Q: What surface does this minibinder cover? Its target is the ribonuclease P protein component from the Microgenomates group.

Target: MLPRCHRLPSFDTRQVLRAGKRITDNNMQLIYQPAHVSGNRFAFVVGTRVDKRATVRNRVRRLLRESVQHSIPSLIGSWDVVVIAKKPFIGQNQKDVEQEIRDMFIRGKLVSPISGTL

Starting binder: DENSFYMKFIIKDEDGNWFLVDVEKGTETKMTDKELLEFLRKNPKYAPYIAVLDPYGDQLGDGEELLKELEKEQQ

The two are predicted to dock like this:
Amino acid sequence: MLPRCHRLPSFDTRQVLRAGKRITDNNMQLIYQPAHVSGNRFAFVVGTRVDKRATVRNRVRRLLRESVQHSIPSLIGSWDVVVIAKKPFIGQNQKDVEQEIRDMFIRGKLVSPISGTL
Amino acid sequence: DENSFYMKFIIKDEDGNWFLVDVEKGTETKMTDKELLEFLRKNPKYAPYIAVLDPYGDQLGDGEELLKELEKEQQ
């Protein structure tokens, strides 16, 4: 679980879903917008459409949370983000999912395309 | 296609209120338990495609699972 300061509350989640920008790849969708507060906040959606087994969904949720947590220092600005899993990431390890998250953040202009560390 | 995945969300707030959020239209509707049950009963094909979120953005389940839970509480 992410620290409380990085969890997206219900009100702000609803605003992101209503008005945020959307980008999609084969494994996930991001819906995001600039935050009203300093900092980056996230909600994670992993439903039964990904897999009916709770163990698989919990693995996917963990992979996404850790990947996002590792990418937070690279974010430029402050963002409210909803991360939606589409597939169970079969055959992908933590480094694979983390790279996909970084690539999505680059597409959405949440990080610099040249360096993900600044 | 894949673009229609999770076009609606049902979200519980910290006070226990339910909201139906339509991503495509950019709208939200506050709903009682009874209104929510009626909505889900009218939309059984779409219920599995509706993500149900807790007050902190974590998924509780989908609309199909919520419908079953609400019907059990009515019994």

A: It covers a hydrophobic patch formed by the target's Leu17, Val45 and Ile84, along with polar surroundings that include Ser10, Arg14, Arg18, Arg49 and Arg65. All structures and effects on binding here are computed, not measured. Each variant is compared with the parent, meaning the best design so far.

Q: Is Phe9Asn in the binder harmful or helpful?

A: Very harmful, the predictions suggest. In the parent, Phe9 reaches from the first strand to the target's Leu17 and Val45. With asparagine, no reliable bound structure emerges, probably because a small polar side chain cannot cover that hydrophobic surface.

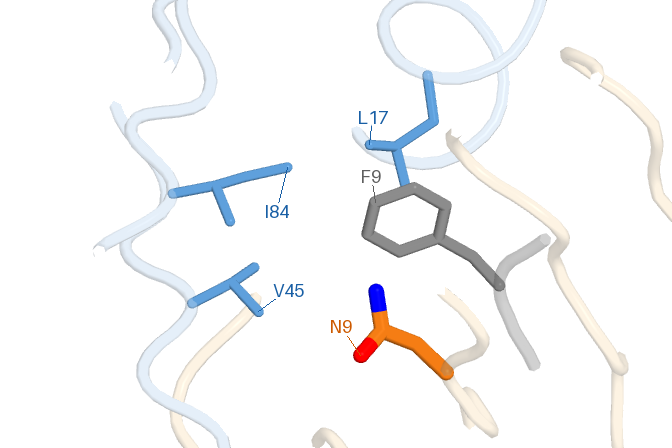
Phe9Asn beside target Leu17, Val45 and Ile84, with the old side chain gray, the new one orange and the target's residues blue. The close-ups each come from a single predicted structure, whose polar contacts are dashed; the description keeps to bonds found in a majority of the models.

Q: Say whether Phe9Asp with Gln59Met raises binding.

A: It doesn't; predicted binding falls sharply, and the binder's placement becomes uncertain. Aspartate puts a charge where the ring meets target Leu17 and Val45, while methionine lacks the amide that loop residue Gln59 offers to the backbone of target Val46. Either could contribute, though losing Phe9 is already costly alone.

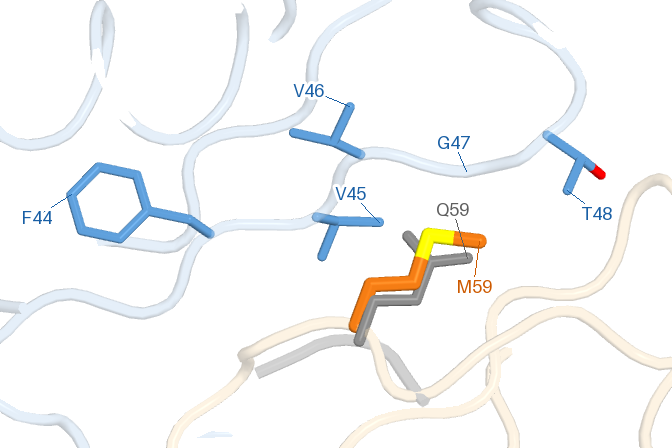
Gln59Met near target Val45, Val46 and Gly47, with the variant laid onto the parent's pose.

Q: Does binding survive Glu28Asn intact?

A: No, it is predicted to weaken greatly. Glu28, on the binder's third strand, forms a salt bridge with target Arg14 and lies against Arg18. The neutral, shorter asparagine yields no dependable complex, which suggests that these arginines need an acid within reach.

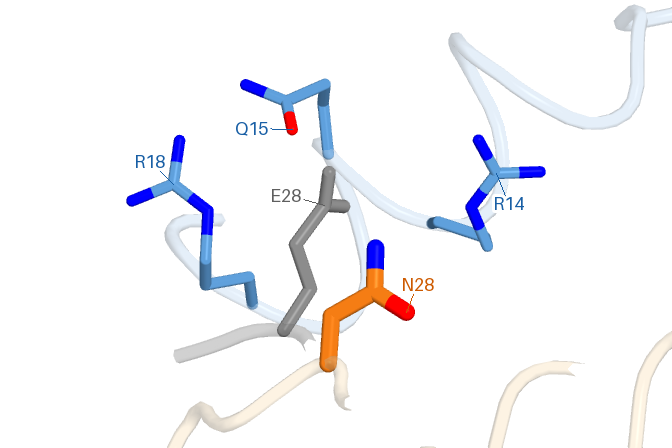
Glu28Asn with target Arg14, Gln15 and Arg18.

Q: I'm worried Tyr49Glu might wreck binding. Should I be?

A: No, it is expected to enhance it. The binder's loop tyrosine rests against target Arg49, and glutamate keeps that contact while adding a salt bridge. Binder Glu28 also gains a salt bridge with target Arg18. Better charge pairing is the likely benefit, and this variant becomes the parent.

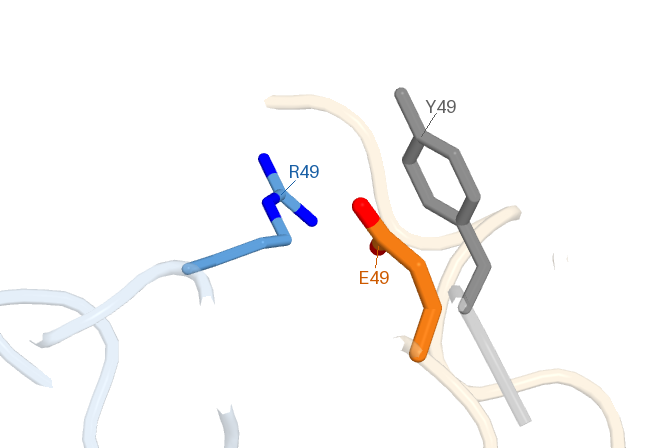
Tyr49Glu beside target Arg49.

Q: Before I order Val23Phe with Asp62Leu, does the pair hurt binding?

A: Yes, modelled binding suffers badly. Loop residue Val23 touches target Leu17, and phenylalanine reaches Arg14 as well. On the fifth strand, Asp62 only grazes target Thr48, whereas leucine lies against Thr48 and Arg57. But the binder shifts, separating its Tyr6, Ile11 and Val21 from target Ile84, Thr13 and Leu17, respectively. The new contacts seem to cost the existing fit.

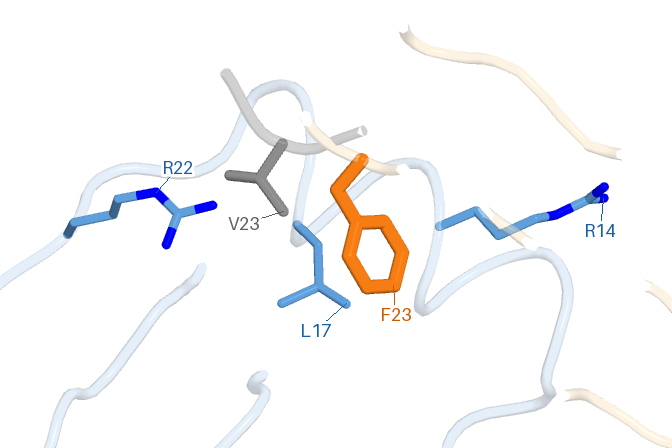
Val23Phe among target Arg14, Leu17 and Arg22.

Q: Is Ile11Val helpful or harmful?

A: Harmful, by prediction. Ile11, on the first strand, contacts target Ser10, Thr13 and Arg14, and valine, one carbon smaller, misses Thr13. The binder also loses Glu28's salt bridge to target Arg18 and Gln59's hydrogen bond to target Arg61. Gains elsewhere, including binder Phe9 against target Ile84, apparently don't compensate.

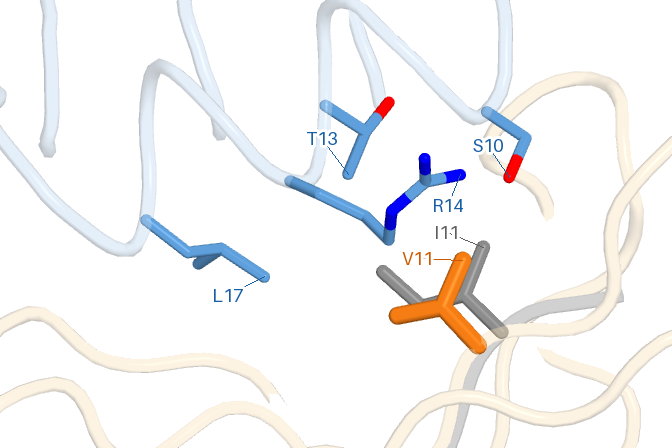
Ile11Val with target Ser10, Thr13, Arg14 and Leu17.

Q: Tell me whether Asp1Gln plus Asp13Leu raises binding.

A: It doesn't; it lowers computed binding drastically, leaving no trustworthy placement. The binder's Asp1 has no stable target contact, and Asp13, on the first strand, only brushes target Ser10 and Arg14, so contacts explain little. Removing negative charge may weaken attraction to this basic surface.

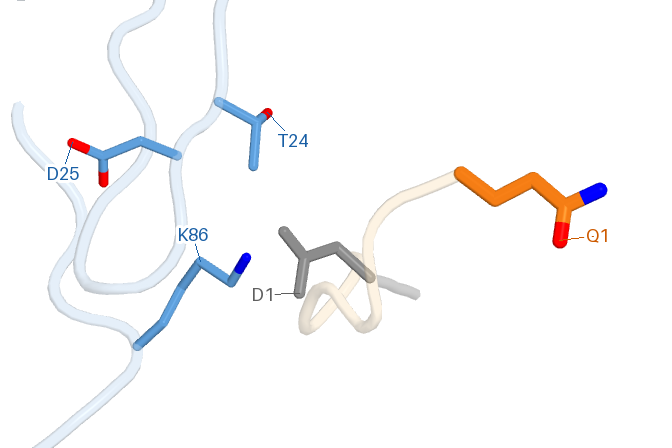
Asp1Gln near target Thr24, Asp25 and Lys86, with the variant laid onto the parent's pose.

Q: Does binding come through Asn3Thr and Ile11Tyr intact?

A: No, it weakens severely in the prediction. Binder position 3, previously without a steady partner, now skims target Arg49. Tyrosine at 11 keeps target Ser10 but loses Thr13 and Arg14. The binder moves, making new contacts while its Tyr6 and Phe9 leave target Ile84 and Val45. The ring may be too bulky, though it isn't tested alone.

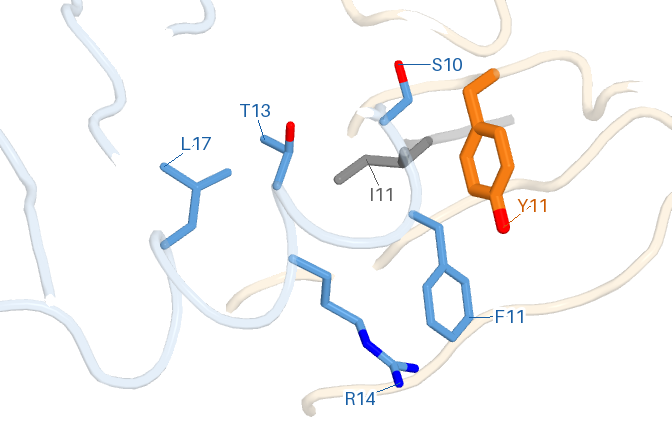
Ile11Tyr among target Ser10, Thr13, Arg14 and Leu17.

Q: Should I worry about Glu49Trp together with Pro55Phe?

A: Yes, binding is predicted to worsen. Tryptophan still leans on target Arg49 but cannot form a salt bridge. The binder's loop at Pro55 makes a backbone hydrogen bond with target Ser10, which fades to a glancing contact with phenylalanine. Proline's rigidity may help position that backbone, and either loss could matter.

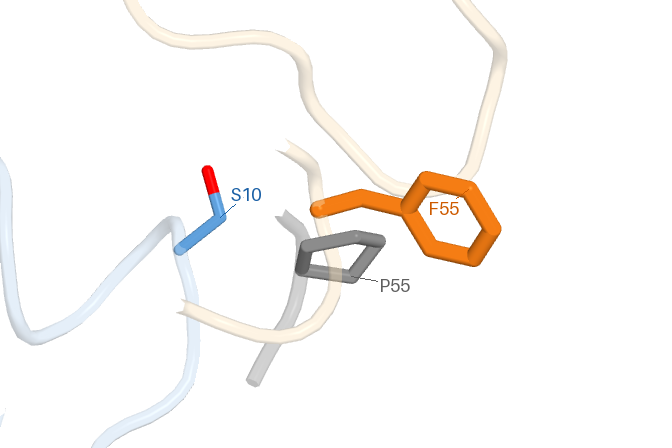
Pro55Phe beside target Ser10.

Q: Before Lys12Met with Leu53Glu goes on the order sheet, does it hurt binding?

A: Yes, predicted binding suffers greatly, with no convincing complex. In the parent, Lys12 on the first strand hydrogen-bonds through its backbone to target Ser10, and Leu53 on the fourth covers target Val45. Methionine could in principle keep a backbone bond, so a charge against Val45 is the likelier, though unproven, problem.

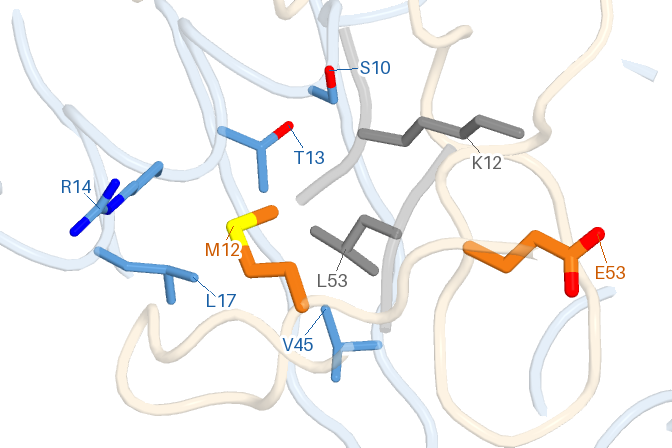
Leu53Glu and Lys12Met with target Ser10, Thr13, Arg14, Leu17 and Val45.

Q: Is Lys12His with Glu49Tyr harmful or helpful?

A: Very harmful, as modelled. Histidine loses the backbone hydrogen bond to target Ser10, and restoring tyrosine keeps contact with target Arg49 but gives up the salt bridge. Binder Glu65 also loses its salt bridge to target Arg57. These polar losses probably add up.

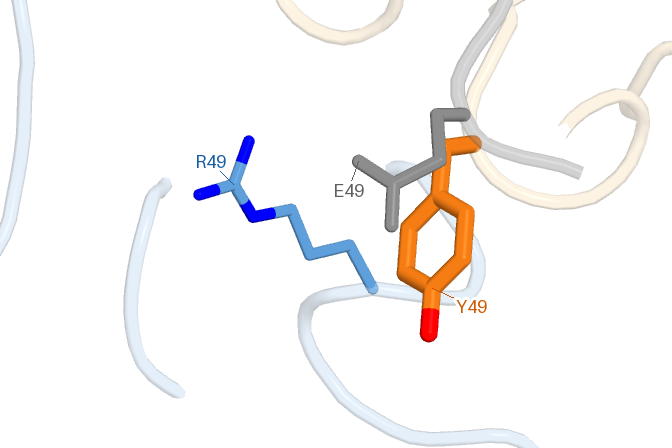
Glu49Tyr beside target Arg49.

Q: Say whether Asn3Asp with Ile11Val improves binding.

A: It doesn't; predicted binding drops. Neither residue at binder position 3 holds a steady target contact. Valine again misses target Thr13, and the links from binder Glu28 to target Arg18 and binder Gln59 to target Arg61 again disappear, as with Ile11Val alone.

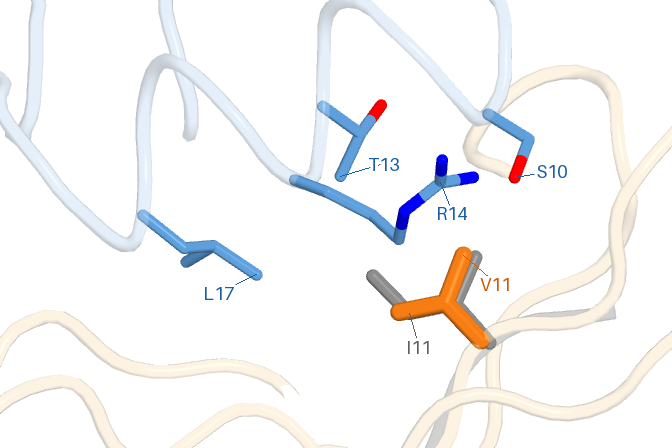
Ile11Val near target Ser10, Thr13, Arg14 and Leu17.

Q: Does binding survive Phe19Asp intact?

A: No, it is expected to be far weaker. Phe19, on the second strand, lies against target Arg14, and with aspartate the binder cannot be placed reliably. An acid near arginine sounds attractive, but this spot seems to need the broad surface of the ring.

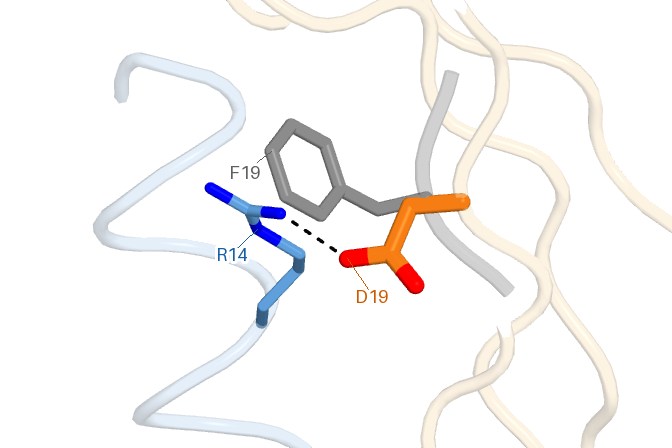
Phe19Asp beside target Arg14.

Q: I'm worried Gln59Ile might spoil binding. Should I be?

A: Yes, binding is predicted to worsen greatly. In the current parent, Gln59 touches target Val45 and Arg61, and hydrogen-bonds to Arg61 and the Val46 backbone. Isoleucine sits against target Val46 and Gly47, but its side chain cannot make hydrogen bonds, a likely cause of the decline. Binder Glu28 also loses its salt bridge to target Arg18.

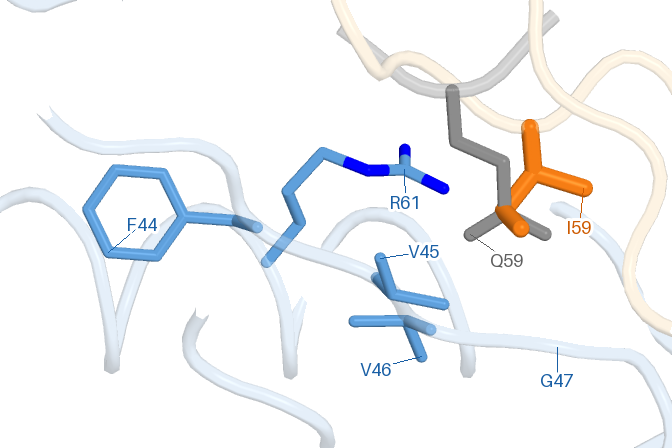
Gln59Ile among target Val45, Val46, Gly47 and Arg61.

Q: Before I order Gly26Lys with Leu53Met, tell me: does it hurt binding?

A: No, it actually helps in the prediction. On the third strand, Gly26's backbone hydrogen bond to target Arg18 gives way to lysine lying along that arginine. Methionine keeps position 53's hydrophobic contact with target Val45, and binder Phe5 gains contact with target Lys86. The fit may be closer, but neither mutation can be credited alone. Both pass into the new parent.

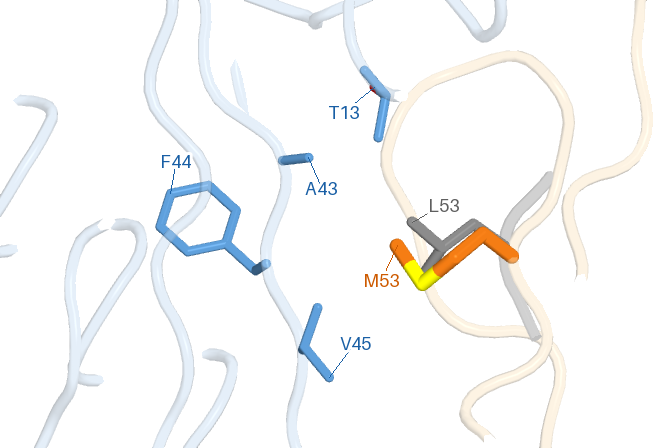
Leu53Met with target Thr13, Ala43, Phe44 and Val45.

Q: Is Pro48Asp with Glu49Tyr harmful or helpful?

A: Harmful, the predictions indicate. Loop residue Pro48 hardly meets target Thr48, while aspartate forms a salt bridge with target Arg49. Tyrosine trades Glu49's salt bridge for a hydrogen bond to the same arginine, and binder Phe5 loses its contact there. Moving the acid one place along apparently doesn't replace the parent's arrangement.

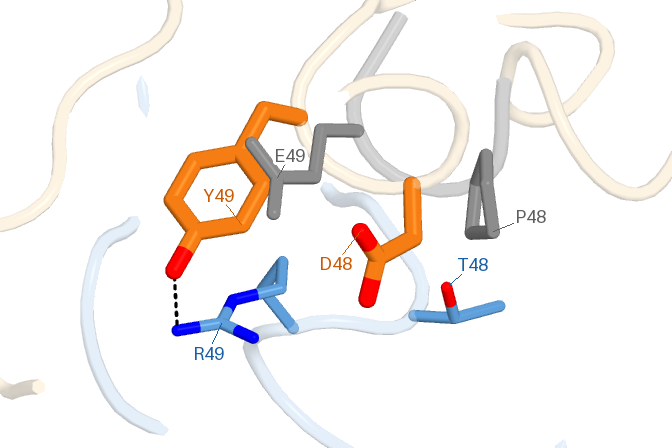
Glu49Tyr and Pro48Asp beside target Thr48 and Arg49.

Q: Say whether Ile11Val with Leu36Ala raises binding.

A: It does, by prediction, and this becomes the parent. Valine again keeps target Ser10 and Arg14 without Thr13, and position 36, in the binder's first helix, has no steady target contact either way. Elsewhere, binder Glu2 engages target Ile23 and Thr24, and the backbone of binder Asn3 bonds to target Gln29, while binder Val21 and Val23 leave target Leu17. Ile11Val is unfavorable in the earlier parent, so its effect may depend on Leu36Ala or the inherited mutations. Local contacts don't explain the gain.

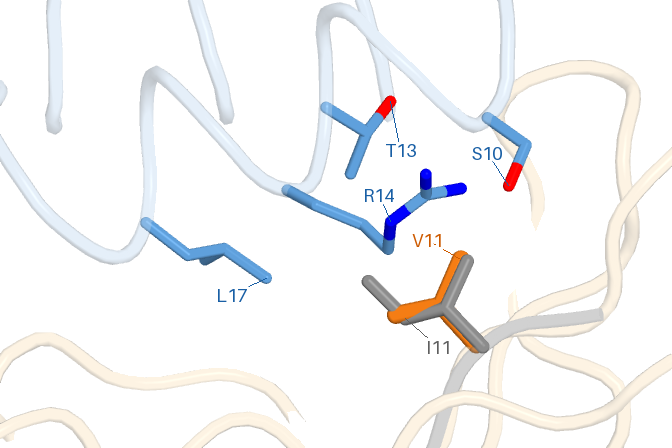
Ile11Val alongside target Ser10, Thr13, Arg14 and Leu17.

Q: Does binding survive Pro48Asp on its own?

A: Not intact; computed binding weakens. With binder Glu49 present, aspartate merely swaps a faint contact with target Thr48 for one with Arg49. Binder Phe9 and Met53 gain contacts with target Ile84 and Thr13, but binder Glu2 lets go of target Ile23 and Thr24. Proline may help shape this loop, and the parent keeps it.

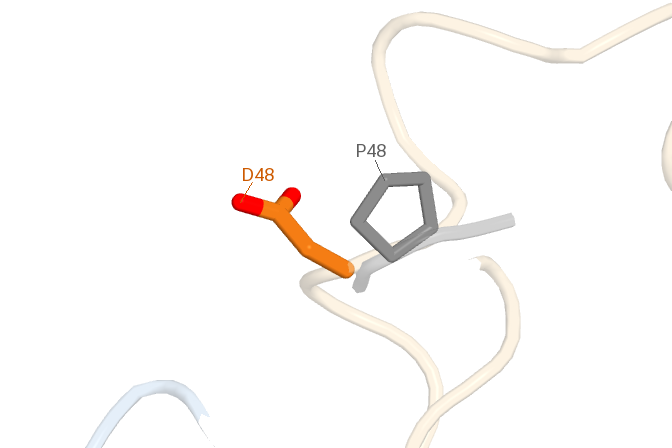
Pro48Asp, with no target residue close enough to be drawn.

Q: Which design comes out best overall?

A: The one carrying Ile11Val, Gly26Lys, Leu36Ala, Tyr49Glu and Leu53Met. It is predicted to bind far better than the start, with a confidently modelled interface.

Its sequence: DENSFYMKFIVKDEDGNWFLVDVEKKTETKMTDKEALEFLRKNPKYAPEIAVMDPYGDQLGDGEELLKELEKEQQ

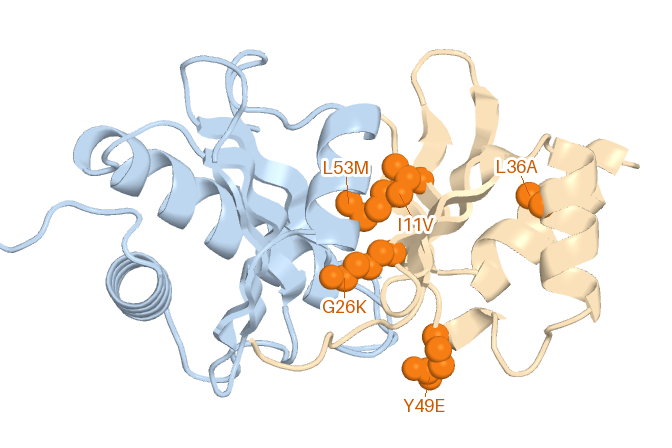
The final complex, with the target pale blue, the binder pale orange and side chains that differ from the start as orange spheres.

Q: What does this target want from a binder?

A: The predictions favor a hydrophobic center bordered by well-placed acids. The binder's aromatic Phe5, Tyr6 and Phe9, with nonpolar Met53, cover the patch of target Leu17, Val45 and Ile84. Target Arg14 is met by the binder's Phe19 ring and a compact branched side chain at position 11. Around these, binder Glu28 pairs with target Arg14 and Arg18, and binder Glu49 with target Arg49. Binder Asp58 and Glu65 pair with target Arg65 and Arg57, though no variant tests them.

They also favor keeping the hydrogen bonds from binder Gln59's amide to the target backbone, and from the binder backbone at Lys12 and Pro55 to target Ser10. They argue against polar or charged replacements at binder positions 9 and 19, and against removing the acid at 28 or 49. Less certainly, since the evidence comes from paired mutations, they disfavor charge at 53 and bulky rings at 11, 23 and 55. Even on this basic surface, an acid seems to help only where it reaches an arginine without sacrificing close packing.